Minibinder design against a ubiquitin-like domain-containing protein

The target is a ubiquitin-like domain-containing protein from Mesangiospermae.

Target sequence: MKVTVVSRSGRELVKGGLELNDSASVADLQEAIYKRTKKFYPSRQRLTLPLPPGSKDRPIVLNYKKSLKDYCDGNSDNITVVFKDLGPQVSYARFFSGSTWVL

Starting binder sequence: SSLERVRQLFLNFLRRKAGDEEKKEYKPEDVTDEVWEQAAASMSDEEFEREMAALEREVNKILAEEESELVKRRIKANFEIFKNIIAELMQ

In silico complex, binder last:
């Protein structure tokens, strides 16, 4: 399946989009974005579905545990997602207090 | 434990790079955003590569002593996260 990743301004974040397995999760997309940009690791990413121009609705935020196909219309093999950079995450300030240091 | 020894290696690295000579050691709560940012600002890309290679040697010594594959995987994962945080802050 092809994933087109755009910024809120409509510009492509990843030139030419991404090709992913049809069973790929949102987490798999986040990792692919990181590998292509070398900058935006998964926790820095907010991925949403596009809204019609002028919409006042809250965008649907993609859940990292769900399949990308869960967000596709019918038989579509293509999806467009809107990317927002959340900036360097405060989670690095908690790195040393996190559960990864406890067995 | 091996995991705690690695945590101390990373804490000591940040203390040294942030220039906090007044403390003998860091606890997790001593590591603020400013500590991370100061440590990242202290290094060129070349110094970062050298420092990470040196730190990796120390981590590998600990890995060589550790028998648990779960603990080894946790140590390796934490080291990758640590390097990635610093690399991101340097950009």
């Amino acid at each position: 399946m092809k994933v087109t990743v755009v910024s809120r301004s409509g510009r492509e974040l990843v030139k030419g989009g991404l090709e992913l397995n049809d069973s790929a999760s949102v987490a798999d997309l986040q990792e692919a974005i990181y590998k292509r940009t070398k900058k935006f690791y998964p926790s820095r990413q907010r991925l949403t579905l596009p809204l019609p121009p002028g919409s006042k609705d809250r965008p649907i935020v993609l859940n990292y545990k769900k399949s990308l196909k869960d967000y596709c219309d019918g038989n579509s093999d293509n999806i467009t997602v809107v990317f927002k950079d959340l900036g360097p995450q405060v989670s690095y300030a908690r790195f040393f207090s996190g559960s990864t240091w406890v067995l | 434990s091996s995991l705690e020894r690695v945590r101390q290696l990373f804490l000591n690295f940040l203390r040294r790079k942030a220039g906090d000579e007044e403390k003998k050691e860091y606890k997790p709560e001593d590591v603020t955003d400013e500590v991370w940012e100061q440590a990242a600002a202290s290094m060129s890309d070349e110094e970062f590569e050298r420092e990470m290679a040196a730190l990796e040697r120390e981590v590998n010594k600990i890995l060589a002593e550790e028998e648990s594959e779960l603990v080894k995987r946790r140590i390796k994962a934490n080291f990758e996260i640590f390097k990635n945080i610093i690399a991101e802050l340097m950009q």

All structures and binding outcomes here are computed, and none comes from measurement.

The first mutant is I81N/L89I, with the starting binder as the reference. Both positions are in helix 4, where I81 rests against target F95 and L89 against target Y92. For this mutant, predicted binding stays about the same. N81 and I89 each keep the old partner. A polar residue at 81 suggests that this contact need not be strongly hydrophobic, although neither mutation is seen alone here.

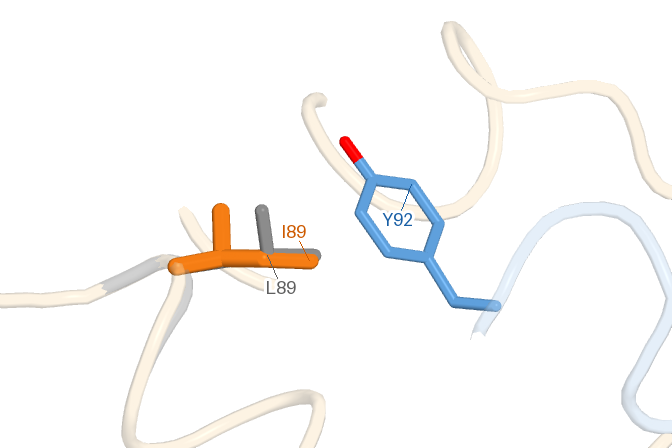
L89I beside target Y92, with the old side chain in gray, the new one in orange and target residues in blue. Each close-up shows one of several predicted models, with close polar atoms joined by dashes; some don't hold up in repeat predictions, and the text doesn't count them.

R7F/W36L changes helices 1 and 2. R7 hydrogen bonds to the backbone of target F96 and lies against F96 and W101. W36 hydrogen bonds to the backbone of target Y92 and touches the Y92, F95 and F96 rings. The prediction is a worse binder. The mutant cannot be placed reliably on the target, so its contacts are unknown. Neither new side chain can donate a hydrogen bond, which may explain the loss, but the two effects cannot be separated.

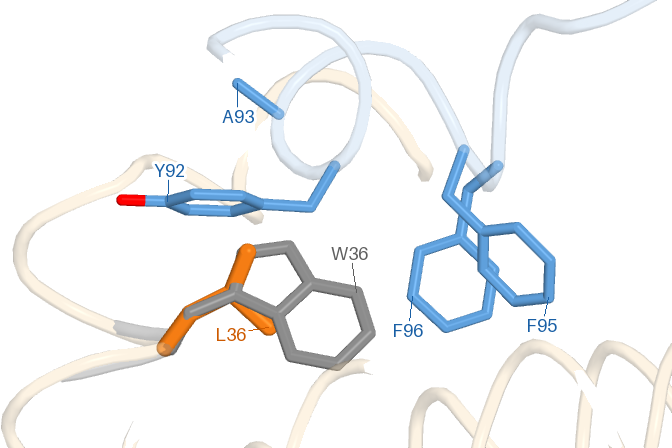
Position 36 in the W36L overlay, with target Y92, A93, F95 and F96.

I81M alters only the helix 4 residue that meets target F95. Judged against the reference, its modelled hold is neither firmer nor looser. M81 still touches F95, so a flexible, unbranched side chain apparently serves as well as isoleucine.

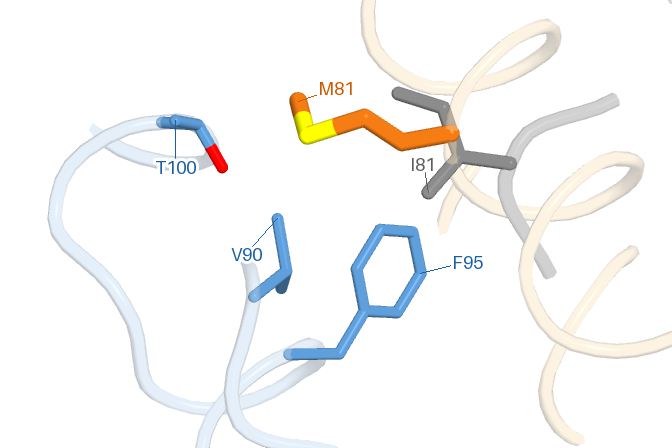
I81M with target V90, F95 and T100.

R7K/I81T replaces the arginine that touches target F96 and W101 and bonds to the F96 backbone, along with the isoleucine beside target F95. Expected binding moves neither up nor down. K7 reproduces the arginine's contacts, including the hydrogen bond, and T81 stays on F95. Lysine likely suffices because it also has a long aliphatic stem ending in a charged donor. The reference is still the starting binder.

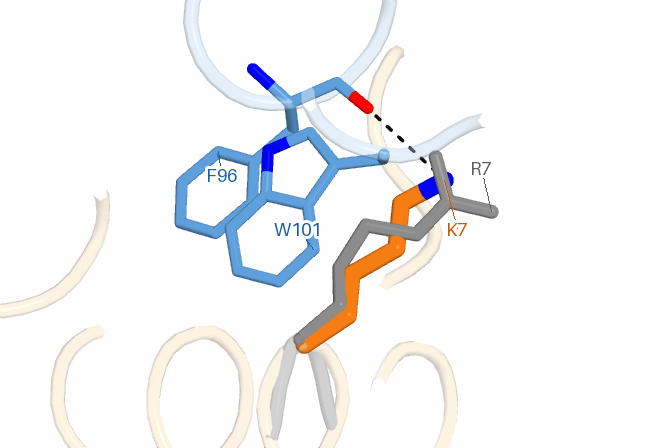
R7K next to target F96 and W101.

D33I/W36V changes two helix 2 residues. D33 touches target Y92, while W36 bonds to the Y92 backbone and contacts Y92, F95 and F96. For this mutant, predicted binding deteriorates. No dependable bound structure emerges. As with W36L, the large ring and its donor are gone, making position 36 a suspect. Two β-branched residues could also destabilize the helix, so D33I may contribute.

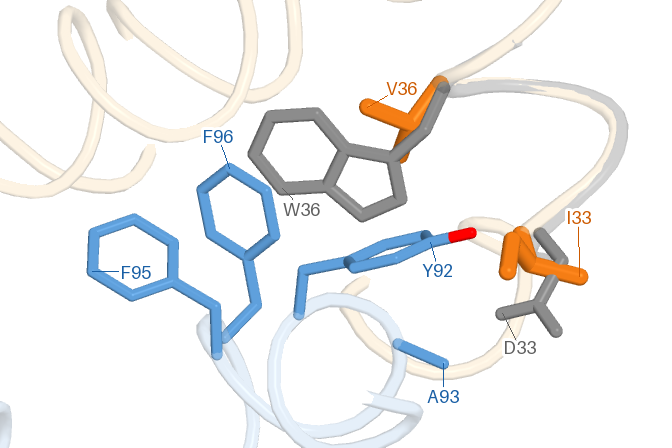
W36V and D33I overlaid near target Y92, A93, F95 and F96.

In F10Y/L89P, the helix 1 phenylalanine being replaced lies against target F96 and W101, and the helix 4 leucine against target Y92. The mutant is modelled as a worse binder. Its position on the target is uncertain. The tyrosine hydroxyl may fit poorly among the aromatic rings, or proline may disrupt the end of helix 4, and the pair does not tell these apart.

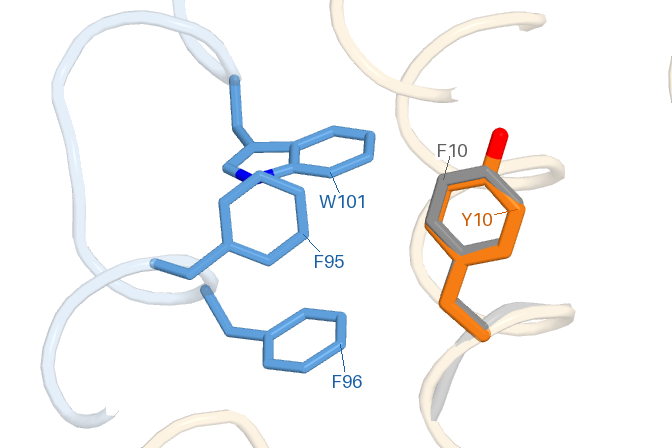
The F10Y overlay with target F95, F96 and W101.

F10L/E37H pairs another mutation at the F96 and W101 contact with one in helix 2, where E37 only grazes target Y92. Compared with the reference, the predicted hold is firmer. L10 keeps both aromatic partners, while H37 meets target S43 and Q89 and hydrogen bonds to Q89. Elsewhere, the backbone of binder A18 bonds to target N63, binder D20 forms a salt bridge with target K65, and binder D33 reaches target S91. The broader interface plausibly explains the gain, though neither mutation can be credited alone. This mutant becomes the reference.

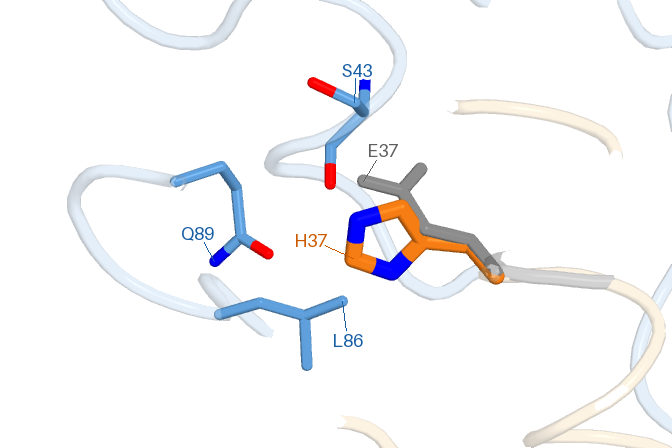
E37H with target S43, L86 and Q89.

H37Q replaces the histidine that touches target S43 and Q89 and hydrogen bonds to Q89. Computed binding goes up. Q37 keeps the S43 contact and the hydrogen bond, with less packing against Q89. No added contact explains the gain, but a flexible amide may meet this polar site with better geometry than a ring. The reference now carries F10L/E37Q relative to the start.

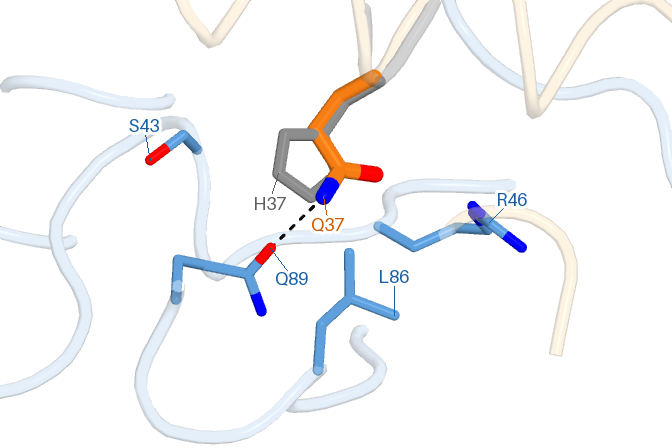
H37Q among target S43, R46, L86 and Q89.

S44T lies in the loop after helix 2, where the serine makes only a faint contact with target R58. For this mutant, predicted binding is essentially unchanged. T44 sits against R58, and binder E47 gains a salt bridge to the same arginine. These contacts may be too exposed to water to add much, and the mutation is not kept.

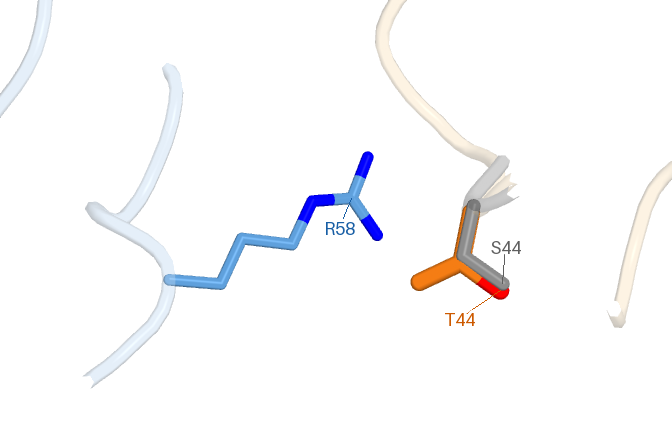
S44T beside target R58.

Q37F replaces the glutamine that touches target S43 and hydrogen bonds to target Q89. It is predicted to be a far worse binder. F37 contacts both residues but cannot make the hydrogen bond. Other contacts also go: binder P28 with target S97, binder Q38 with target N63, and the backbone bond from binder M43 to target R58. A bulky nonpolar ring probably leaves Q89 unsatisfied and shifts the surrounding interface.

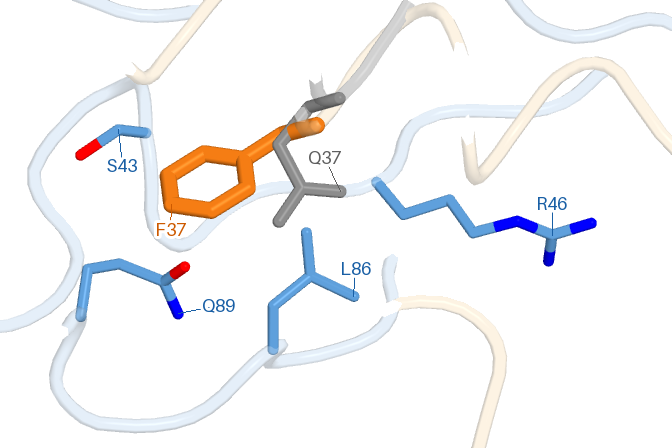
Q37F among target S43, R46, L86 and Q89.

L3D is near the start of helix 1, where the leucine lies against target W101 and L103. Against the reference, the modelled hold is much looser. D3 touches only W101. Binder R7 loses its bond to the target F96 backbone, and binder P28 and V71 lose target S97 and L103, respectively. Binder R74 gains contacts with W101 and L103, evidently without compensating. A short, charged side chain likely disrupts this hydrophobic cluster.

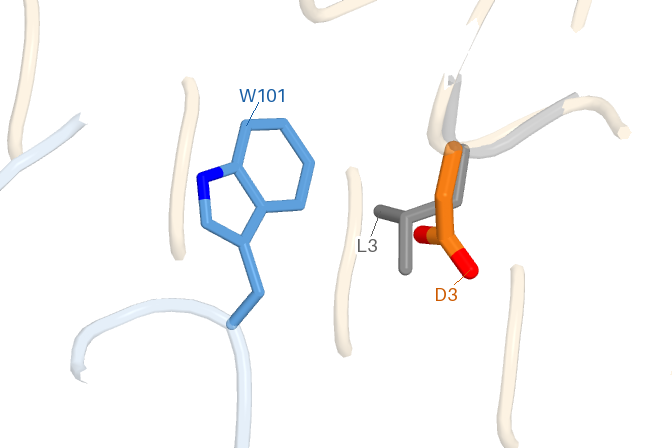
L3D next to target W101.

A18S changes the helix 1 alanine whose backbone hydrogen bonds to target N63. Expected binding goes down. S18 only brushes target N63 and K65, the bond is gone, and binder E88 loses contact with target Y92. Serine has the same backbone groups, so the effect is probably indirect, perhaps through its lower helix propensity.

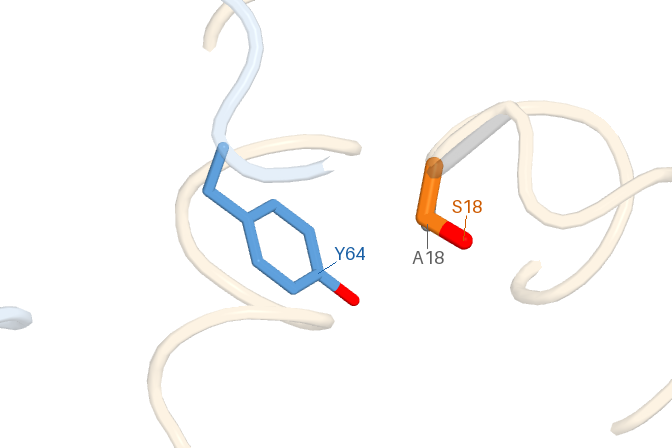
A18S near target Y64.

L89I is tried alone on the current reference, where the helix 4 leucine touches target Y92. For this mutant, predicted binding weakens. I89 makes only marginal contact with target R46 and Y92, and neighboring binder E88 also loses Y92. I81N/L89I was neutral and kept the Y92 contact, so the cost of branching here seems to depend on the rest of the binder.

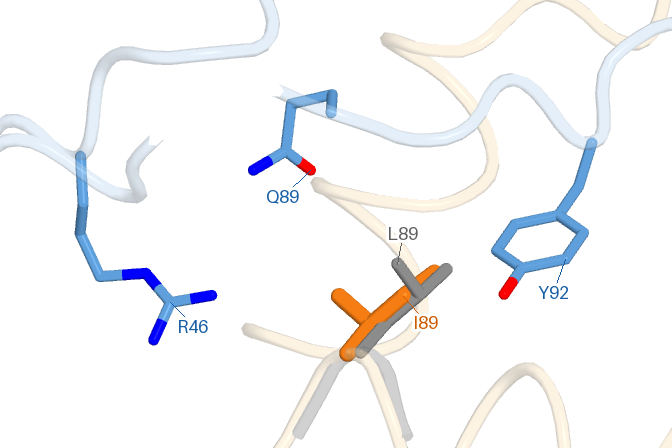
L89I with target R46, Q89 and Y92.

M43V is in the binder loop after helix 2, where the methionine backbone hydrogen bonds to target R58. The model gives a worse binder. V43 has no persistent partner on the target. A β-branched side chain may alter the loop enough to turn its backbone away from R58.

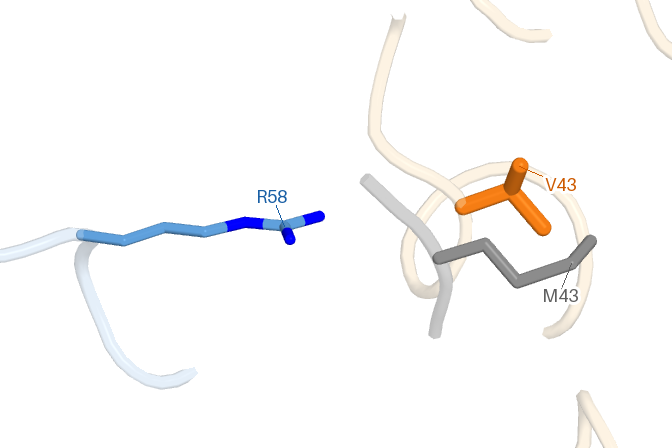
M43V near target R58.

E34Q changes a helix 2 glutamate that touches target S43 and Y64. Judged against the reference, the predicted hold is much firmer. Q34 hydrogen bonds to target Q30 and lies against target P42 and Y64, and binder E47 forms a salt bridge with target R58. That bridge also appeared with S44T to no benefit, so the amide is the likelier cause. It can both donate and accept hydrogen bonds, and is easier to bury than a carboxylate. This mutant becomes the reference.

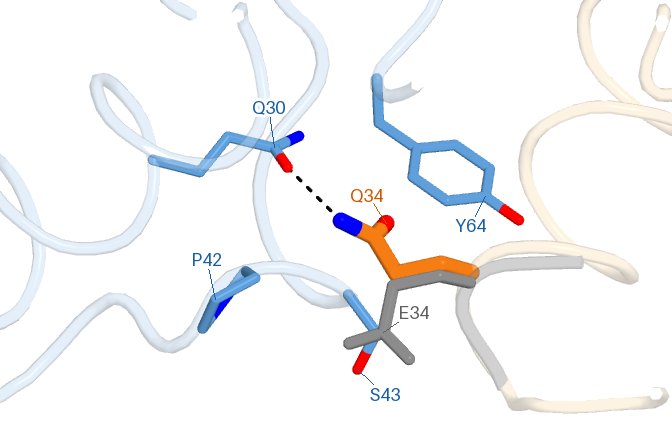
E34Q among target Q30, P42, S43 and Y64.

W36Y replaces the helix 2 tryptophan that bonds to the backbone of target Y92 and touches Y92, F95 and F96. Computed binding shows no clear shift. Y36 keeps the hydrogen bond and the Y92 contact but loses F95 and F96, while binder D33 loses its own bond to the Y92 backbone. An aromatic ring with a donor appears sufficient, consistent with the losses in mutants containing W36L or W36V. The reference keeps W36.

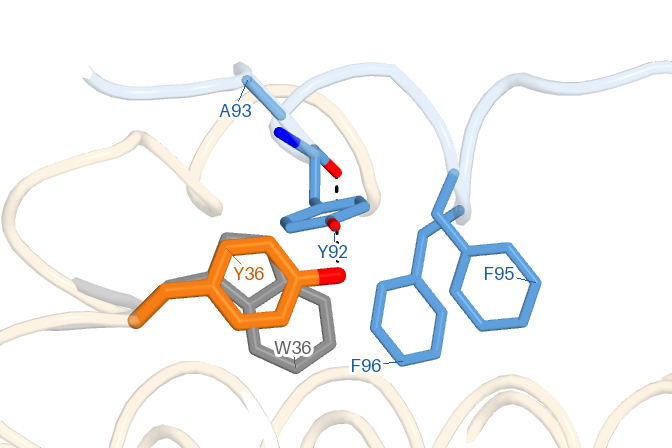
W36Y with target Y92, A93, F95 and F96.

The best design carries F10L/E34Q/E37Q. It has a confidently modelled interface and is predicted to bind far better than the starting binder.

Final binder sequence: SSLERVRQLLLNFLRRKAGDEEKKEYKPEDVTDQVWQQAAASMSDEEFEREMAALEREVNKILAEEESELVKRRIKANFEIFKNIIAELMQ

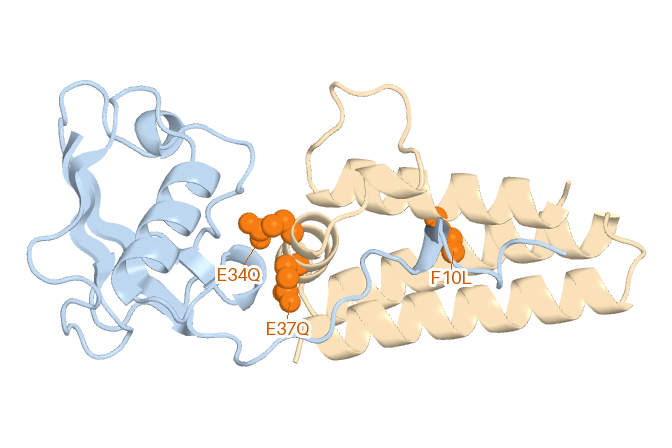
The final complex, with the target in pale blue, the binder in pale orange and side chains that differ from the start as orange spheres.

The predictions favor hydrophobic cover for target Y92, F95, F96, W101 and L103. Binder L3, V6, L10, L11, L14, P28, V31, W36, V71, F82 and I85 supply much of it, and L3 appears especially important. Hydrogen bonds to the target backbone accompany this packing, from arginine or lysine at binder position 7, tryptophan or tyrosine at 36, and the untested R74 and N78. Position 81 is permissive, accepting methionine alone and asparagine or threonine in double mutants.

On the polar surface, the predictions favor neutral amides in helix 2, with binder Q34 facing target Q30 and binder Q37 facing target Q89. They also favor keeping binder A18 and M43, whose backbones bond to target N63 and R58, and leucine at binder position 89.

The predictions argue against aspartate at binder position 3, glutamate at 34, phenylalanine at 37, serine at 18 and valine at 43. Aliphatic residues at 36, along with R7F, D33I, F10Y and L89P, are suspect, though each was seen only in a double mutant.